Student: The target is mycothiol acetyltransferase from Planctomycetota.

Target sequence: MKYIRRFRMEVRCDAVSGTSELPDGYRWVRWTPELARRHARVKFLSFRSEIDTRLFSCFETYRGCLKLMNDICRQSSFFPDSTWLIAKQSFVDLSTLDCGTIQGMRVAEKLGAIQNVGIIRDARGLGLGRALVVKAIEGFRETGAQRVYLEVTADNRPAVALYESLGFRVTRTMFKAARRFSAPVRV

Starting minibinder: EESEDEDLEELLRKLKDLAKKFAKNPDNFDFDNDPLEEELMKLLEKLFEAFGKTGDDEEFELILEISPDGFTVRVFGPGGIRTFRFRLR

Predicted starting complex, target first:
Amino acid sequence: MKYIRRFRMEVRCDAVSGTSELPDGYRWVRWTPELARRHARVKFLSFRSEIDTRLFSCFETYRGCLKLMNDICRQSSFFPDSTWLIAKQSFVDLSTLDCGTIQGMRVAEKLGAIQNVGIIRDARGLGLGRALVVKAIEGFRETGAQRVYLEVTADNRPAVALYESLGFRVTRTMFKAARRFSAPVRV
Amino acid sequence: EESEDEDLEELLRKLKDLAKKFAKNPDNFDFDNDPLEEELMKLLEKLFEAFGKTGDDEEFELILEISPDGFTVRVFGPGGIRTFRFRLR
Repeated sequence: MKYIRRFRMEVRCDAVSGTSELPDGYRWVRWTPELARRHARVKFLSFRSEIDTRLFSCFETYRGCLKLMNDICRQSSFFPDSTWLIAKQSFVDLSTLDCGTIQGMRVAEKLGAIQNVGIIRDARGLGLGRALVVKAIEGFRETGAQRVYLEVTADNRPAVALYESLGFRVTRTMFKAARRFSAPVRV
Repeated sequence: EESEDEDLEELLRKLKDLAKKFAKNPDNFDFDNDPLEEELMKLLEKLFEAFGKTGDDEEFELILEISPDGFTVRVFGPGGIRTFRFRLR
């Protein structure tokens, strides 16, 4: 038996502190279905040495991340207006590097959920994780949602601290037990 | 071990107390330092073994949620989702 402690954290959309403004050289990429593979690649690169990769087998391979991304996209609650990539633009050769991902779900008329937030290692420390979360919440707020929740591994202290700094608060503690875990969230 | 089901009733009482503590102090709750955690792990192990016997070689997940309103146990398995709720109100 394996055991994981996770938090459910929640915030009111009108109580979020922070900005979705990106540093120079970075831009938002709006969701289209063709982007599923790009989101999956960012998930794979973002989680490769993270605590959640040791806990959830879906992050171990690109194929696992692609399966997860496809499963998210097929849910009726999948919410494009809160699903974004961040891409870095090169000024020299015009190349593009995807460096951040977030997926939103509209689980009820007034309630949004965030599925995964990922930043590739080389793009960390620039506020991109905060920007992703704020951008997703803007999409929820602009369409009438009042609250947003997410689930996070309790031992992932940097992620918990990030969400607290945005105004999220722990509303539930969850203890999960299984022989193994494939993905962080079930419905 | 199963004759320890009175221990389950005691654990449920402790879970109610934990939910009340969480309700009073949701922003500063630090479950890691609560002495209930070891007893909770024993309960989760017993429940996992009980459900595992009915579904050998099948994957299932057990989730205990604790909130200000009470606690719930959810079992996700091949037969679907079973939910057991206790509310403080």

Tutor: All the structures and binding outcomes here are computed, and none is measured.

Student: What happens with P26I, D32G and M41E? The binder's loop residues P26 and D32 graze target V170 and R157 respectively, while M41, in helix 2, rests on target Y3.

Tutor: The mutant is expected to enhance affinity, and it becomes the working design. I26 has no lasting contact, G32 forms a backbone hydrogen bond to target R5, and E41 lies against target F175. Binder F31 moves from F175 to target V170, T171 and R172. Glycine's flexibility may let the loop settle better, though no substitution can be credited alone.

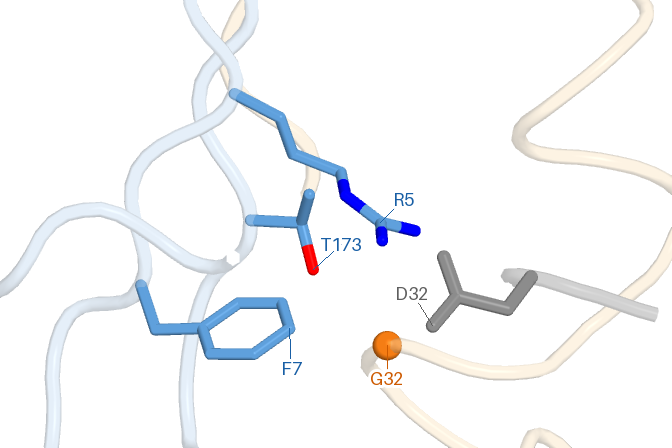
D32G near target R5, F7 and T173, with the old side chain gray, the new residue orange and the target's residues blue. Each close-up shows one of several predicted models, with close polar atoms joined by dashes; the discussion ignores those that don't recur across predictions.

Student: What about E45Q, E61K and F76Y? E45 touches target Y3. E61, in strand 1, contacts target A178 and F181 and forms a salt bridge with target R186, which binder F76 also touches.

Tutor: That is a large predicted loss. Q45 and K61 keep the packing, but the salt bridge disappears and Y76 has no stable partner. Placing a positive lysine near an arginine may contribute.

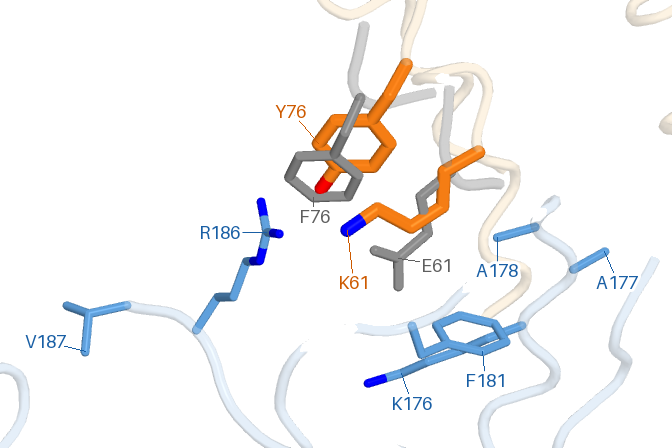
E61K and F76Y with target K176 to A178, F181 and R186.

Student: And G32Y, F48V and E61V? G32 bonds to target R5, F48 in helix 2 covers target M1, A177 and A178, and E61 reaches target A178, F181 and R186.

Tutor: Affinity is expected to fall sharply. The binder shifts, with Y32 meeting target A154 and R157, V48 touching target M1 and R179, and V61 making only glancing contacts. Two short valines probably cannot fill the space the longer side chains occupy.

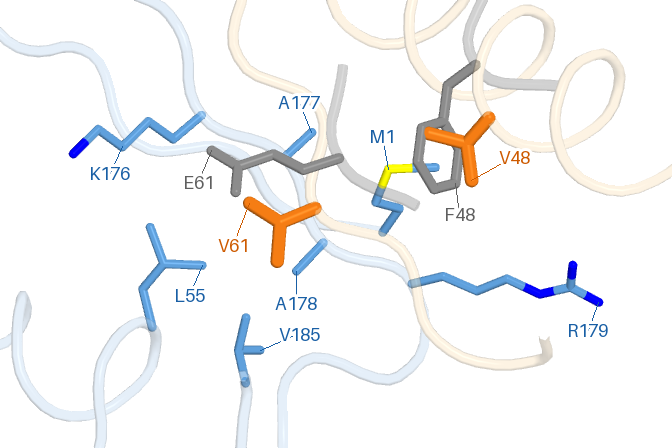
E61V and F48V with target M1, L55 and K176 to R179.

Student: How do E37D, F48Q and I81L fare? E37, in helix 2, has a salt bridge to target R5, hydrogen-bonds to target T173 and lies against T173 and F175. F48 covers target M1, A177 and A178, and I81 has no regular contact.

Tutor: They are predicted to destabilize the complex greatly. In a shifted pose, D37 retains only the salt bridge, Q48 only M1, and L81 stays out of the interface. This suggests that keeping the charge cannot make up for lost packing.

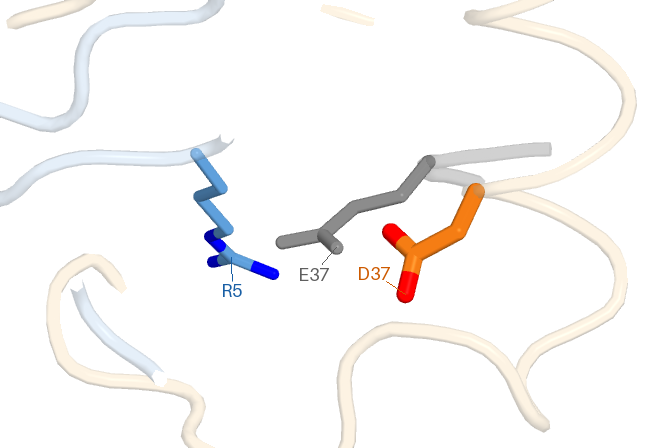
E37D beside target R5, with the old binder laid onto the new pose.

Student: Suppose we take F60Y, E61P and I66K. Loop residue F60 brushes target A177 to R179, and E61 meets target A178, F181 and R186. I66, in strand 1, pairs its backbone with target T173 and touches T173 and F175.

Tutor: A large loss is predicted. The binder docks differently, with Y60 hydrogen-bonding to target R6 and E151, while P61 and K66 hardly engage. Proline lacks a backbone NH and lysine brings charge to a nonpolar contact, so either could upset the pairing of strand 1 with the target's strand.

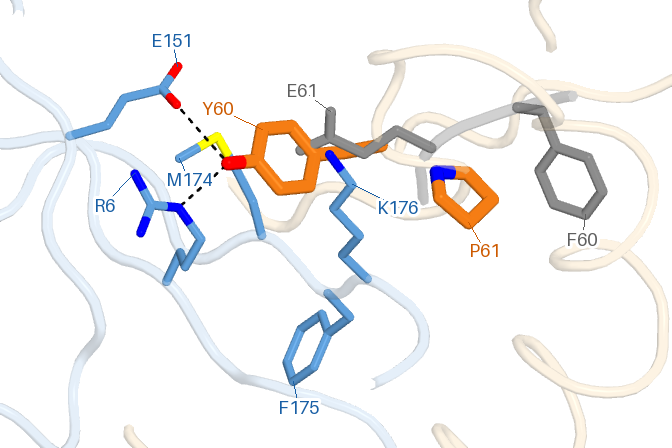
F60Y and E61P with target R6, E151 and M174 to K176.

Student: What of L44M, E61R and L64A? L44, in helix 2, sits against target Y3, F175 and A177. E61 contacts target A178, F181 and R186, and L64 meets target F175 through both backbone and side chain.

Tutor: These are expected to reduce affinity substantially. M44 keeps only F175, and R61 just skims target A177 and A178. A64 preserves the backbone bond but loses the packing. The likely lesson is that strand pairing also needs hydrophobic side chains around it.

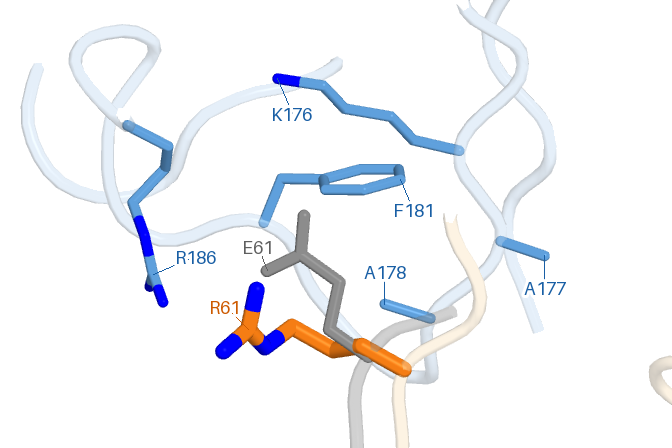
E61R with target K176 to A178, F181 and R186.

Student: Then L44F, E61M and L62Y? L44 touches target Y3, F175 and A177, E61 reaches target A178, F181 and R186, and L62 pairs its backbone with A177.

Tutor: The predicted loss is severe. No reliable binding arrangement emerges, so contacts cannot explain it. Crowding by two new aromatic rings is only a guess.

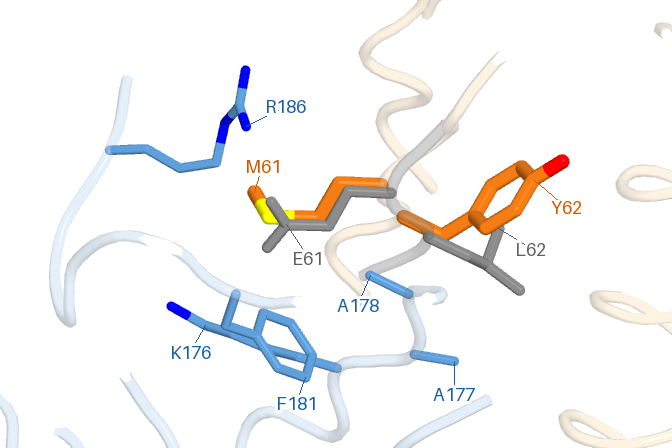
E61M and L62Y, laid onto the earlier pose, with target K176 to A178, F181 and R186.

Student: What follows from E41W, E65S and I66L? E41 rests on target F175. E65 touches target R172 and M174, forming a salt bridge with the arginine, and I66 pairs with target T173.

Tutor: The complex is predicted to be much less stable. In a different pose, W41 spreads over target M1 and A177 to R179 and hydrogen-bonds to target Y3. S65 meets target K176, and L66 pairs with F175 instead of T173. The strand has apparently slipped out of register, which the tryptophan's new contacts do not seem to offset.

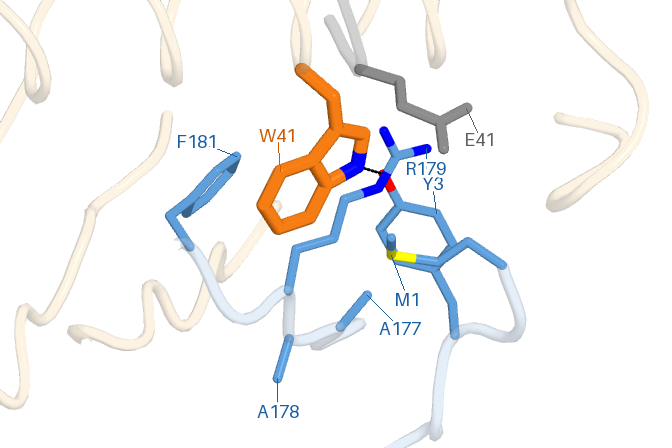
E41W with target M1, Y3, A177 to R179 and F181.

Student: And E37V alone? The glutamate has its salt bridge to target R5, its hydrogen bond to target T173, and packing against T173 and F175.

Tutor: It is expected to reduce affinity. V37 touches only R5, and binder F31 leaves target V170 to R172 for target F7. Valine seems too short to reach T173 and F175, so it gives up the polar bonds for little in return.

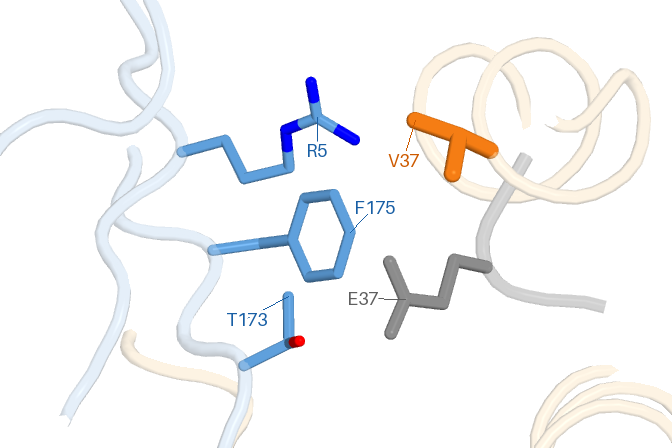
E37V with target R5, T173 and F175.

Student: How about G32M, E37Y and E41V? G32 and E37 both engage target R5, E37 also touches target T173, and E37 and E41 share target F175.

Tutor: Together they give a large predicted loss. The binder shifts, M32 finds no consistent partner, Y37 grazes target Y3, and V41 leans on it. Binder F31 again leaves target V170 to R172. Added bulk at 32 or 37 may displace the loop.

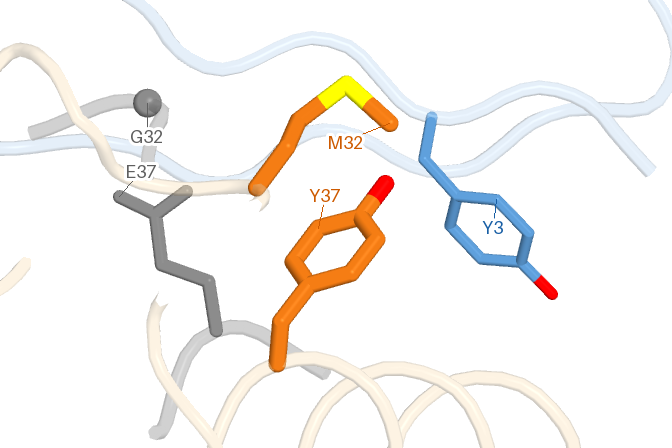
E37Y and G32M with target Y3.

Student: What do F60V, E61Q and I66M do? F60 lightly touches target A177 to R179, E61 contacts target A178, F181 and R186, and I66 lies on target T173 and F175.

Tutor: Expected affinity drops steeply. The binder's placement is too uncertain to assign contacts, so the cause remains open.

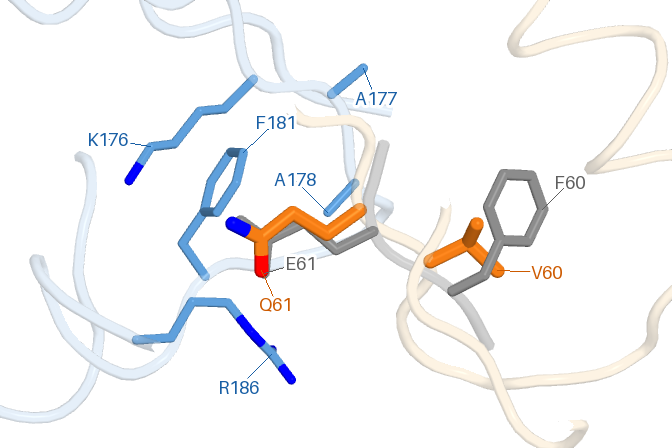
E61Q and F60V, laid onto the earlier pose, with target K176 to A178, F181 and R186.

Student: And L62I, L64K and E65P in strand 1? L62 and L64 form backbone bonds with target A177 and F175, and E65 has the salt bridge to target R172.

Tutor: This mutant is predicted to destabilize the complex severely. There is no trustworthy pose to inspect. On general chemistry, proline could distort the strand, and lysine is a poor replacement for a leucine lying against an aromatic ring.

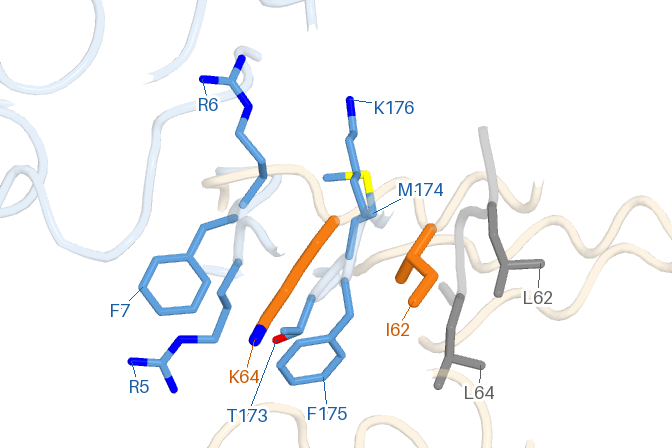
L64K and L62I, laid onto the earlier pose, with target R5 to F7 and T173 to K176.

Student: What about E37I? Again the glutamate starts with polar bonds to target R5 and T173, and packing against T173 and F175.

Tutor: That is a predicted gain, and the mutant becomes the working design. I37 gives up the polar bonds but still lies against T173 and F175. Binder F31 adds a backbone hydrogen bond to T173, and binder E41 adds a hydrogen bond to target Y3. Reach and shape appear to matter more here than charge: isoleucine, one carbon larger than valine, holds packing that valine and aspartate lose.

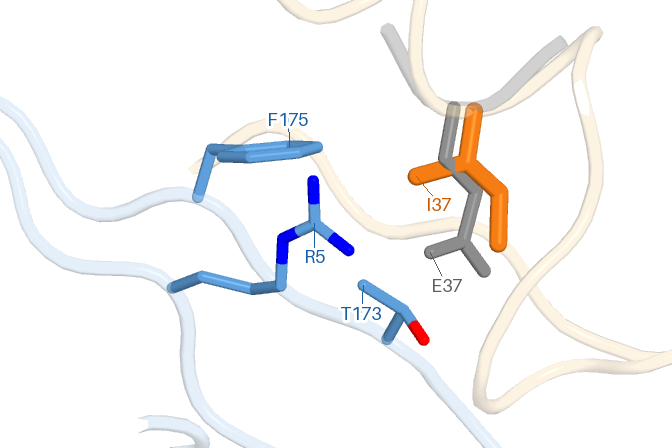
E37I with target R5, T173 and F175.

Student: How do L44M, I63D and S67T compare with that? L44 contacts target Y3, F175 and A177, I63 lies across target M174 and K176, and S67 touches target R172.

Tutor: They are expected to reduce affinity greatly. M44 trades A177 for K176, and T67 keeps R172. D63 forms a salt bridge with K176 but loses M174, while binder I37 and I66 stop packing against target T173. An exposed salt bridge may be a poor exchange for nonpolar contact, though its effect is not isolated.

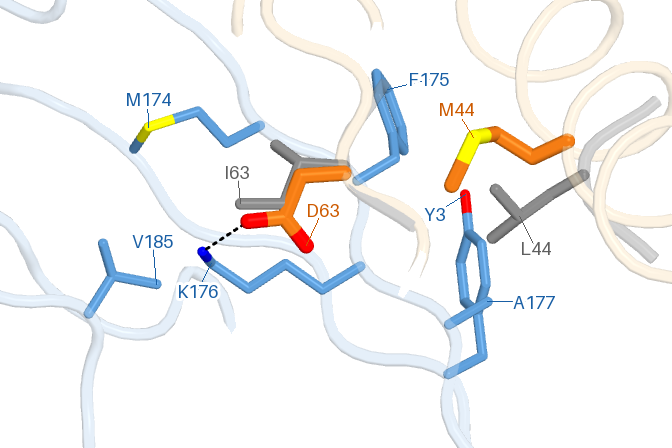
L44M and I63D with target Y3, M174 to A177 and V185.

Student: And S67W by itself? The serine, in strand 1, touches target R172.

Tutor: The substitution is predicted to destabilize the complex. W67 still touches R172, but binder F31 loses target V170 and T171 and its backbone bond to target T173. The large ring probably disturbs the neighbouring loop without gaining a new partner.

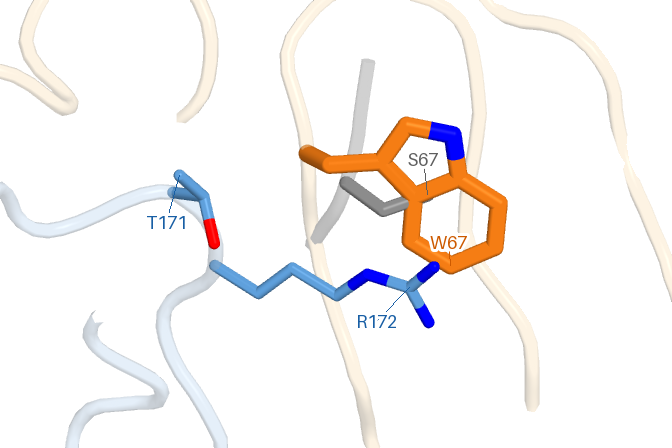
S67W with target T171 and R172.

Student: What happens with F48E? The phenylalanine covers target M1 and A177 to R179.

Tutor: It brings a large predicted loss. E48 makes no sustained contact, even with R179, and the binder shifts, loosening the distant F31 as well. This patch seems to need a broad hydrophobic surface, consistent with the mutants carrying valine or glutamine here.

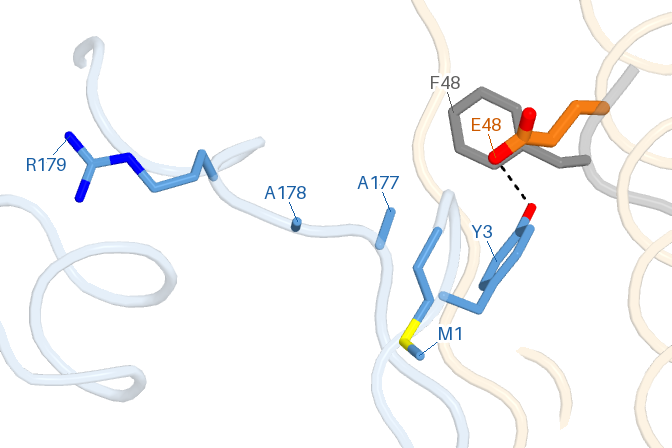
F48E with target M1, Y3 and A177 to R179.

Student: Which design comes out best overall?

Tutor: The one carrying P26I, D32G, M41E and E37I. Its modelled interface is confident, and its predicted affinity is far better than the starting design's.

Final sequence: EESEDEDLEELLRKLKDLAKKFAKNIDNFDFGNDPLIEELEKLLEKLFEAFGKTGDDEEFELILEISPDGFTVRVFGPGGIRTFRFRLR

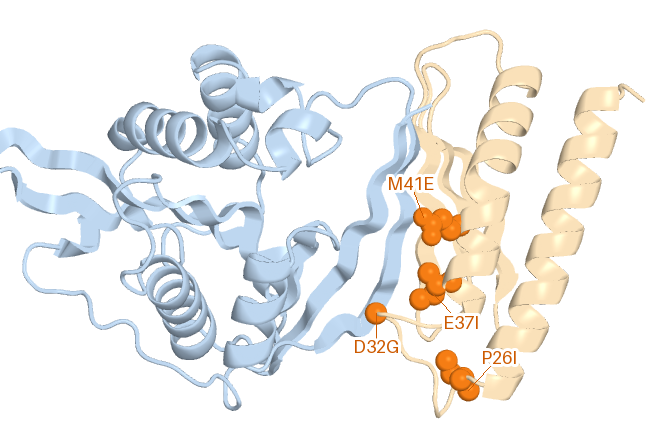
The whole final complex, with the target pale blue, the binder pale orange and side chains that differ from the start as orange spheres.

Student: So what does this target want from a binder?

Tutor: The predictions favor a strand paired with the target's T173 to A177 segment, through the backbones of binder L62, L64 and I66. Hydrophobic I37, L44, L64 and I66 surround target F175, while I63 covers target M174 and K176. Position 48 favors a large nonpolar ring against target M1 and A177 to R179, and binder F31 holds the other end at target V170 to T173.

Polar support comes from binder E65, bridging to target R172, and binder E41, engaging target Y3 and R5. Keeping E61 and G32 looks prudent, although neither is tested alone.

The predictions disfavor charge at 48, valine at 37 and bulk at 67. Less certainly, since these come in combinations, they argue against proline or lysine in the pairing strand and against shortening the side chains around target F175.